# Editing a nanobody against a Chloroflexota protein

The surface this nanobody covers combines hydrophobic strands, a helical stretch bearing aromatic and charged side chains, and loops dotted with acids. It belongs to a pyridoxamine 5'-phosphate oxidase N-terminal domain-containing protein from Chloroflexota.

Target sequence: MFDEQMRSVLSQAVIVRFTTIRPDGYPHTVPVWFMLDGEELALFSVRDNRKVKNALANPKGCIAIGGDPVGSPCYLIDGDLVVADDRDQEMATRITRHYEEPDKAEEYLQSWQNEDFVVLRLKPRRVVKIS

Starting nanobody: QVQLQESGGGLVQAGGSLRLSCAASGNLDFLVEMGWYRQAPGKERELVAGIPIDFLKIYADSVKGRFTISRDNAKNTVYLQMNSLKPEDTAVYYCAVRIASSGRTKDTETYWGQGTQVTVSS

Computed backbone of the complex, before any changes:
């Protein structure tokens, strides 16, 4: 699904916008950290969170990457969401170390060591390049 | 250009409670964390509690279970409820806001409040 240029963009530690569908049908869009993991986009959360509840009820999701201040190219990536336990916090650890400097990352991970994390995986269905 | 206005410090007896407040204003685009740090005399400034992206809360081990951080996004205000205060909590408490103007959390600017004194008497 992703060509080399898209993979280069998706490998950057930039804040993206992640959209899930609320029970009332309106979108719920929040800034998140994510990581390209094979052919999927992964993010983590505590289990008791709106985006997790939305994804369990309706697997449709979207990630928007790029635009100010990150710049071009910009992609909208629609797909189906799967929620699973974050075994040993492996995905949270990878993503946090991707986004933060080492000392800050370890500070966060130490604080979170007893948190009940899940991984949300977006399996892409469509990529739209906006610019 | 971020301005921080802290309030709520003071003198309290051990076992008591205080609530700190920090209102942020100015250009808060790409806000990635709001939080509280403290600095006791002769010590380095240390994290007390924070709310990074996705509203996950972080706490220093020394304050877990006693302090609670919360945020009112409509007012861009962060609060620190400090319960069961101990003399070792005595410090100047600083509000901090991290902004990722580049969209990358490794390229952040940190803005600091002027600090509010918390003194816990034994």
């Amino acid at each position: 699904m992703f060509d080399e240029q898209m993979r280069s963009v998706l490998s950057q530690a930039v804040i993206v916008r992640f959209t899930t569908i609320r029970p009332d049908g309106y979108p719920h869009t929040v800034p998140v950290w994510f990581m390209l993991d094979g052919e999927e986009l992964a993010l983590f959360s505590v289990r008791d969170n709106r985006k997790v509840k939305n994804a369990l009820a309706n697997p449709k999701g979207c990630i928007a990457i790029g635009g100010d201040p990150v710049g071009s190219p910009c992609y909208l990536i629609d797909g189906d969401l799967v929620v699973a336990d974050d075994r040993d916090q492996e995905m949270a650890t990878r993503i946090t170390r991707h986004y933060e400097e080492p000392d800050k990352a370890e500070e966060y991970l130490q604080s979170w060591q007893n948190e009940d994390f899940v991984v949300l995986r977006l399996k892409p269905r469509r990529v739209v390049k906006i610019s | 250009q971020v301005q921080l206005q802290e309030s709520g410090g003071g003198l309290v007896q051990a076992g008591g409670s205080l609530r700190l407040s920090c209102a942020a204003s100015g250009n808060l685009d790409f806000l990635v964390e709001m939080g509280w740090y403290r600095q006791a005399p002769g010590k380095e400034r240390e994290l007390v509690a924070g709310i990074p992206i996705d509203f996950l809360k972080i706490y220093a081990d020394s304050v877990k279970g006693r302090f609670t951080i919360s945020r009112d996004n409509a007012k861009n205000t962060v609060y620190l409820q400090m319960n069961s205060l101990k003399p070792e909590d005595t410090a100047v408490y600083y509000c901090a806001v991290r902004i990722a103007s580049s969209g990358r959390t490794k390229d952040t600017e940190t803005y600091w409040g002027q600090g509010t004194q918390v003194t816990v008497s034994s």

All structures and binding outcomes here are computed predictions, not measurements. Numbering runs sequentially along each chain, without an antibody scheme, and residues are the nanobody's unless marked as the target's. Each mutant is made from, and compared with, the best design so far; its edits carry forward only where stated.

## Mutant 1

Problem: What does Leu56→Phe + Ala100→Asp + Thr105→Phe do?

Solution: It is predicted to diminish binding sharply. Leu56 in CDR2 originally nestles against target Phe44, Val46, Trp112 and Phe117, while Thr105 in CDR3 meets target Ile15 and Trp33. Larger rings may crowd these sites, but the mutant cannot be placed reliably, so the cause is uncertain.

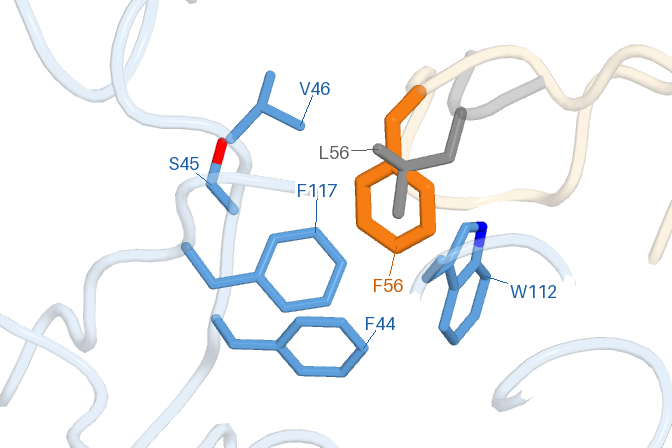
Leu56→Phe beside target Phe44, Trp112 and Phe117, with the old side chain gray, the new one orange and target residues blue. Each close-up shows one of several predicted models, with close polar atoms joined by dashes; the text goes by what most predictions agree on, which may be fewer bonds.

## Mutant 2

Problem: How does Glu33→Pro + Arg98→Glu + Ala100→Ile fare?

Solution: Predicted binding is about unchanged. Position 33 in CDR1 gives up its salt bridge to target Lys104, and position 98 in CDR3 its bridge to target Glu100. However, the new Glu98 pairs with target Lys104, which may compensate.

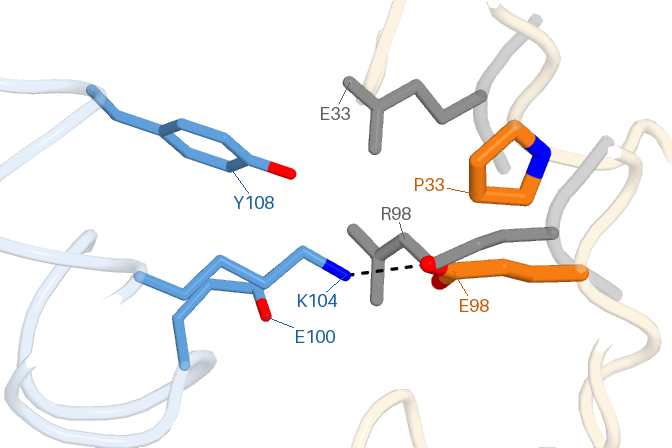
Arg98→Glu + Glu33→Pro near target Glu100, Lys104 and Tyr108.

## Mutant 3

Problem: What follows from Ile58→Val + Ala100→Arg + Arg104→Tyr?

Solution: These edits are predicted to boost binding and carry forward. Where Ala100 only grazes target Ile15, arginine rests against it and hydrogen-bonds to the backbone of target Ala13. Tyr104 stays on target Val14 but drops a hydrogen bond to target Gln12, and Val58 keeps isoleucine's partners. The longer reach at 100 plausibly helps, though no edit is tested alone.

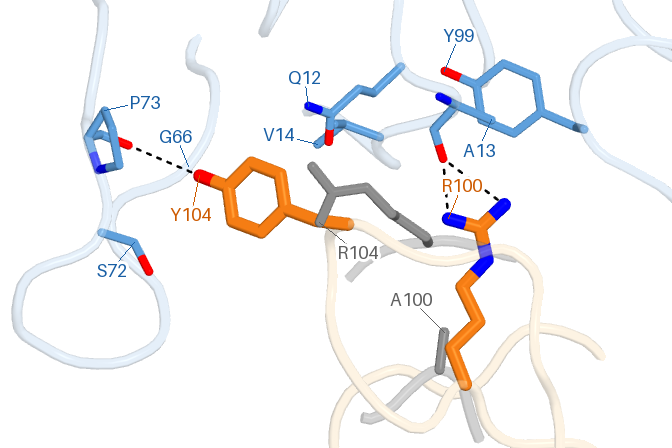
Arg104→Tyr + Ala100→Arg near target Gln12, Ala13 and Val14, with the old binder overlaid on the new pose.

## Mutant 4

Problem: What is the effect of Phe55→Arg + Val58→Gln in CDR2?

Solution: The pair is predicted to diminish binding greatly. Val58 lies against target Tyr108, Ser111 and Trp112, whereas Phe55 hardly reaches the target. Polar glutamine may suit that aromatic patch poorly, but there is no dependable model of the mutant complex to confirm it.

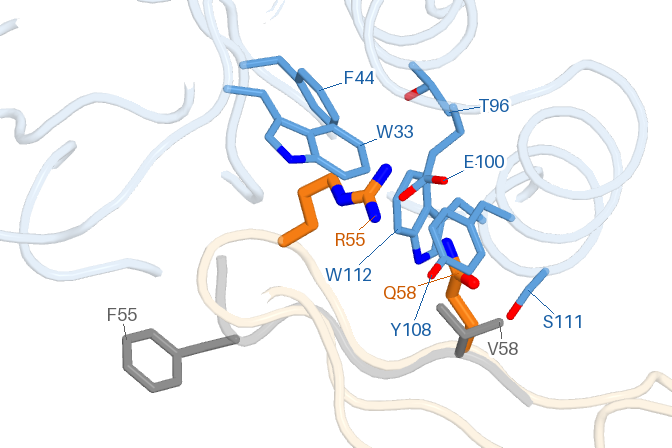
Val58→Gln + Phe55→Arg overlaid on the earlier pose, near target Trp33, Phe44, Tyr108 and Trp112.

## Mutant 5

Problem: Does Pro52→Leu + Gly103→Arg alter binding?

Solution: It is predicted to boost binding, giving a new best design so far. Leu52 retains proline's contacts with target Tyr108 and Trp112 and adds target Trp33. Arg103 forms a salt bridge with target Asp68, whose backbone now hydrogen-bonds to the nanobody's Tyr104. Fuller hydrophobic packing and charge pairing may each contribute.

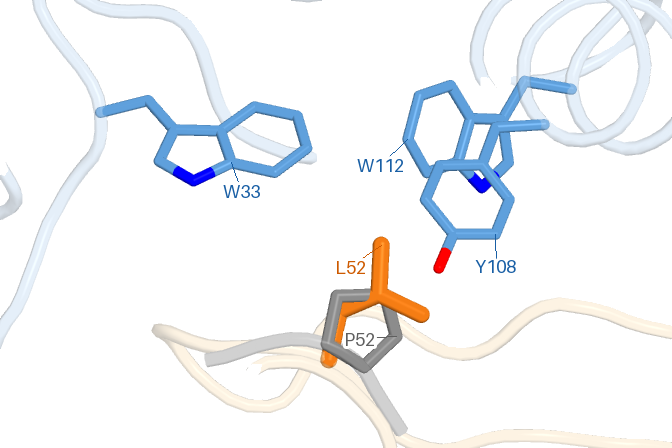
Pro52→Leu among target Trp33, Tyr108 and Trp112.

## Mutant 6

Problem: What comes of Val32→Trp + Arg98→Glu + Lys106→Arg?

Solution: Predicted binding diminishes steeply, even though Trp32 gains packing on target Ile15, Trp33, Tyr99 and Glu100. Position 98 again switches its salt bridge from target Glu100 to target Lys104, and Arg106 loses packing on target Glu100 and Glu101. Unlike in mutant 2, the nanobody's Glu33 remains, now near target Glu100, so excess negative charge may be responsible.

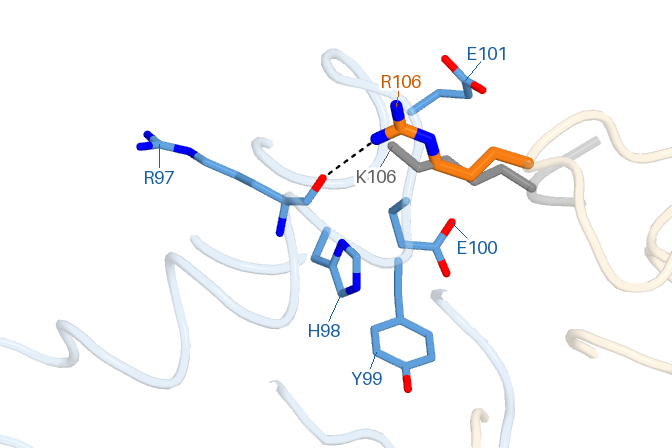
Lys106→Arg alongside target Arg97, Tyr99, Glu100 and Glu101.

## Mutant 7

Problem: How does the interface respond to Ile53→Arg + Asp54→Tyr + Asp107→Asn?

Solution: The combination is predicted to diminish binding severely. Ile53 covers target Ile15, Pro31, Val32 and Trp33, but arginine finds no lasting partner. Tyr54 touches target Pro31 in place of aspartate's salt bridge to target Lys51. Either loss could matter, and new packing by the nanobody's Phe55 apparently cannot make up for them.

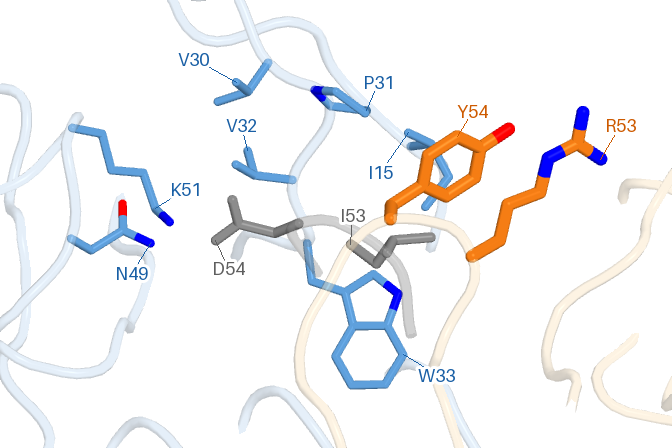
Asp54→Tyr + Ile53→Arg near target Ile15, Pro31, Trp33 and Lys51.

## Mutant 8

Problem: What happens with Phe30→Gly + Ile53→Pro + Phe55→Gly?

Solution: This mutant is predicted to diminish binding. Of isoleucine's partners, Pro53 keeps only target Pro31, and Tyr104 lets go of target Val14 and Asp68. Neither phenylalanine has a stable contact to lose, but glycines may loosen their loops.

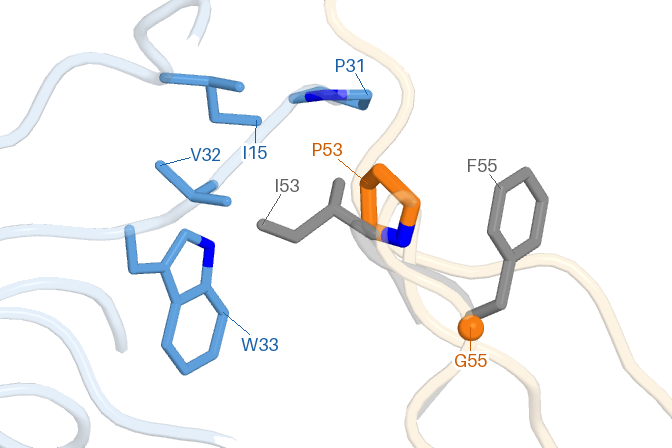
Ile53→Pro + Phe55→Gly beside target Ile15, Pro31, Val32 and Trp33.

## Mutant 9

Problem: Where does Glu33→Ser + Ile53→Phe lead?

Solution: Binding is predicted to diminish substantially. Phe53 covers the same residues as isoleucine, while Ser33 loses the salt bridge to target Lys104 and the hydrogen bond to target Tyr108. With no substitute acid at 98, that loss is a likely cause, although the bulkier ring may also contribute.

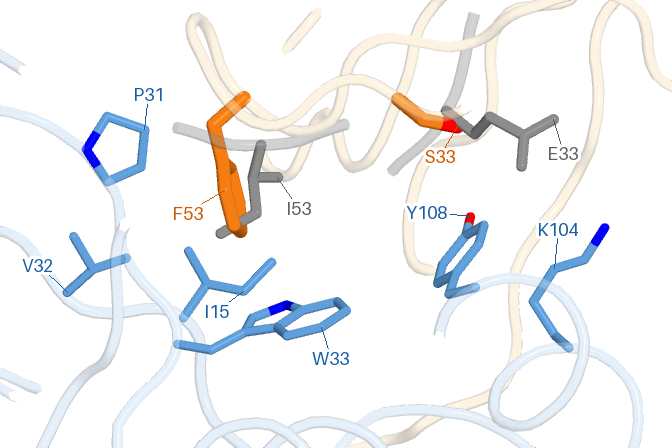
Ile53→Phe + Glu33→Ser with target Ile15, Trp33, Lys104 and Tyr108.

## Mutant 10

Problem: What about Leu31→Ala + Ile53→Pro + Asp107→Lys?

Solution: Together they are predicted to boost binding, and all are kept. Replacing Asp107 removes a negative charge near target Glu101, which may relieve repulsion even though lysine only brushes that residue. Pro53 now rests on target Ile15 alone, and position 31 has no persistent contact either way. Proline also appears in mutant 8, so its value seems to depend on the accompanying edits.

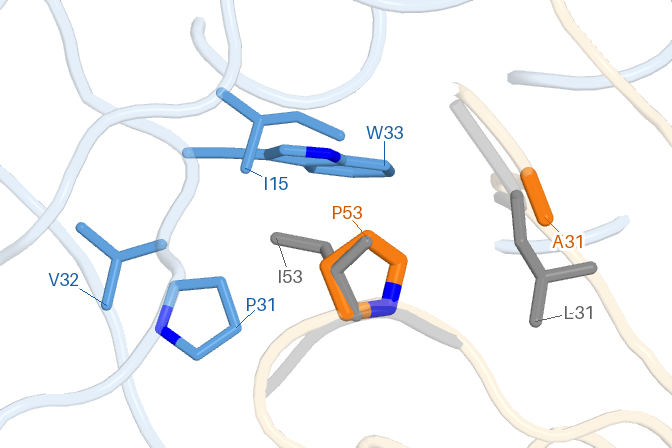
Ile53→Pro + Leu31→Ala near target Ile15, Pro31, Val32 and Trp33.

## Mutant 11

Problem: How does Pro53→Val + Leu56→Tyr + Lys106→Asn compare?

Solution: It is predicted to diminish binding sharply. Val53 adds contact with target Trp33, but Tyr56 trades packing on target Phe44, Trp112 and Phe117 for hydrogen bonds to the target's Ser45, Lys51 and Phe44 backbone. Asn106 keeps only target Glu100. As in mutant 1, a ring at 56 may fit poorly, though the shorter side chain at 106 could share the blame.

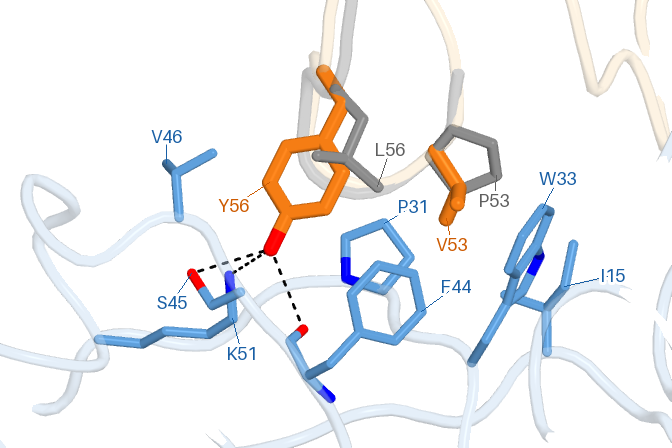
Leu56→Tyr + Pro53→Val beside target Trp33, Phe44, Ser45 and Lys51.

## Mutant 12

Problem: What does Arg103→His + Lys106→Tyr do in CDR3?

Solution: Predicted binding diminishes. His103 offers target Asp68 a hydrogen bond instead of a salt bridge, and Tyr106 merely skims the region around target Tyr99 that lysine grips. Withdrawing positive charge from these acidic loops is a plausible explanation.

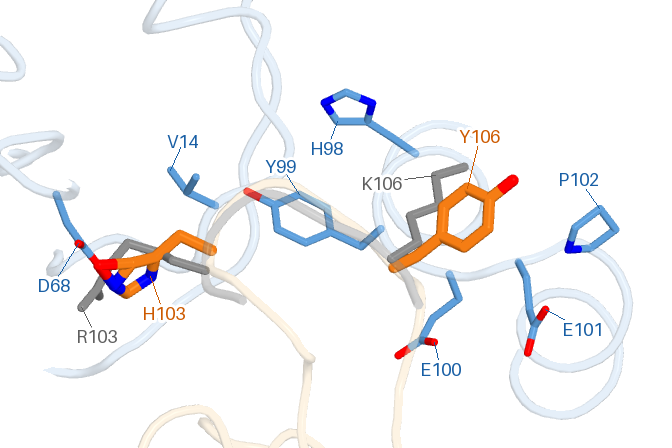
Lys106→Tyr + Arg103→His near target Asp68, Tyr99, Glu100 and Glu101.

## Mutant 13

Problem: What results from Ile99→Phe + Thr105→Ser + Glu109→Tyr?

Solution: Binding is expected to stay much the same. None of these CDR3 positions engages the target consistently before or after editing, which probably explains the tolerance.

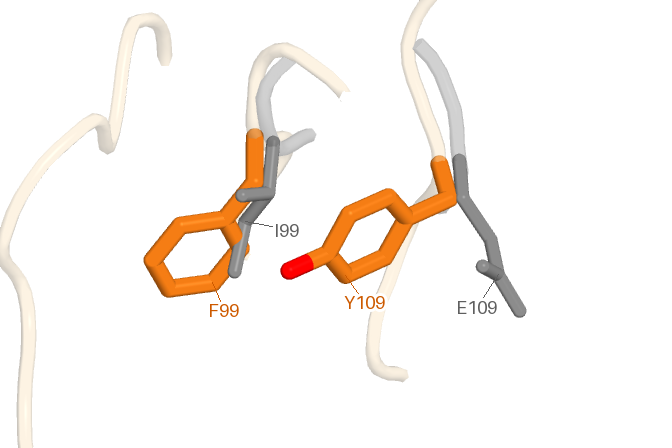
Ile99→Phe + Glu109→Tyr, with no target residue near enough to draw.

## Mutant 14

Problem: How does Tyr59→Trp + Tyr104→Asn affect binding?

Solution: The pair is predicted to diminish it. Trp59 preserves the backbone hydrogen bond to target Ser111, though Lys64 stops packing there. Asn104 largely loses tyrosine's hold on target Gln12 and Val14, along with its bond to the backbone of target Asp68, suggesting that asparagine is too short.

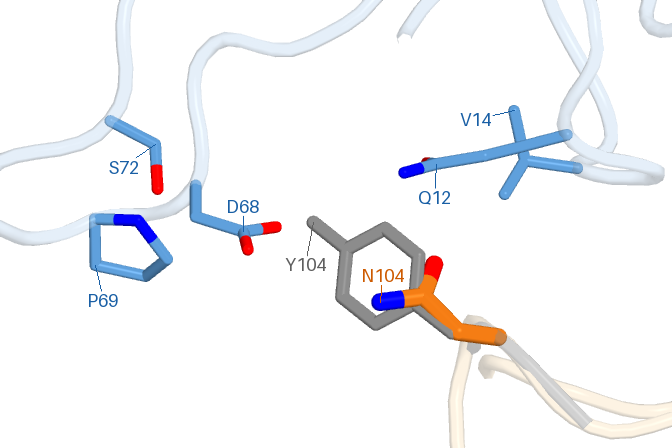
Tyr104→Asn beside target Gln12, Val14 and Asp68.

## Mutant 15

Problem: What is the outcome of Arg100→Lys + Tyr104→Leu + Lys106→Pro?

Solution: These edits are predicted to diminish binding. Lys100 still bonds to the backbone of target Ala13, but no longer to that of target Tyr99. Leu104 scarcely reaches target Gln12 and Val14, and Pro106 disengages. The cost may be spread across CDR3.

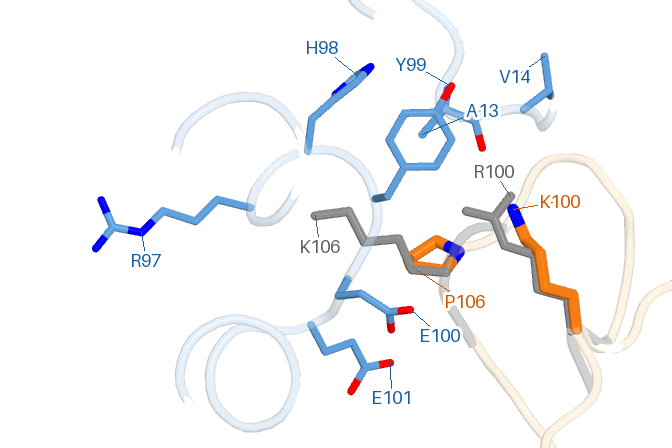
Lys106→Pro + Arg100→Lys near target Ala13, Arg97, Tyr99 and Glu100.

## Mutant 16

Problem: What changes with Glu33→Met + Tyr104→Pro + Lys106→Ser?

Solution: Predicted binding diminishes greatly. Met33 leans on target Tyr108 but cannot form a salt bridge with target Lys104, and neither Pro104 nor Ser106 maintains contact. Tyr37 and Arg98 also lose hydrogen bonds to target Lys104 and Tyr108, respectively, so several anchors appear to weaken at once.

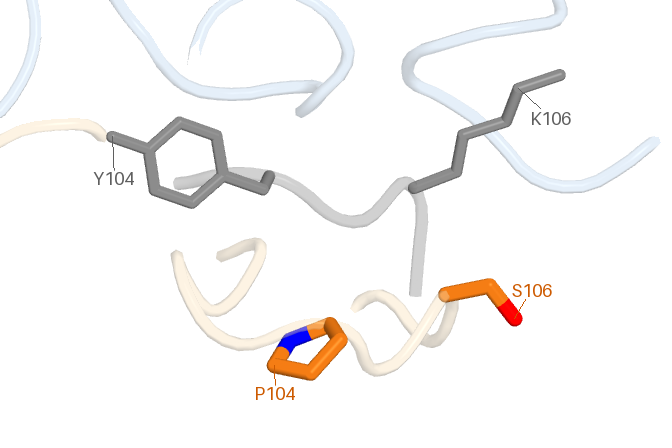
Lys106→Ser + Tyr104→Pro, with the old binder overlaid on the new pose and no target residue near enough to draw.

## What the target wants

The best design overall is mutant 10, which includes the edits of mutants 3 and 5. Together these are predicted to boost binding greatly over the start, with a confidently modelled interface.

Final nanobody: QVQLQESGGGLVQAGGSLRLSCAASGNLDFAVEMGWYRQAPGKERELVAGILPDFLKVYADSVKGRFTISRDNAKNTVYLQMNSLKPEDTAVYYCAVRIRSSRYTKKTETYWGQGTQVTVSS

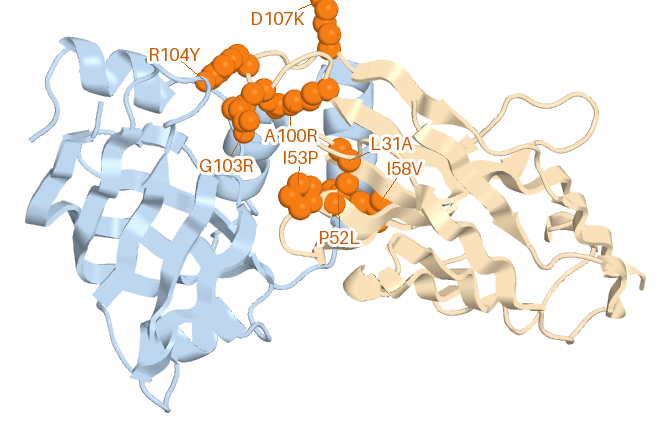
The final complex, with the target pale blue, the nanobody pale orange and side chains that differ from the start as orange spheres.

Because edits always come in groups, preferences at single positions are inferences. In CDR2, the predictions favor aliphatic side chains on the target's aromatics: Leu52 and Val58 against target Tyr108 and Trp112, and Leu56 against target Phe44, Trp112 and Phe117. They also favor a nonpolar residue at 53 beside target Ile15, and acids facing lysines, with Glu33 at target Lys104 and Asp54 at target Lys51.

In CDR3, they favor long, positive side chains: Arg98 for target Glu100, Arg103 for target Asp68, and Arg100 and Lys106 for the target's backbone. Tyrosine at 104 supplies both packing and a hydrogen bond.

The predictions argue against aromatic rings at 56, charged or polar side chains at 53 and 58, smaller residues at 104 and 106, leaving target Lys104 without an acidic partner, and crowding acids near target Glu100 and Glu101.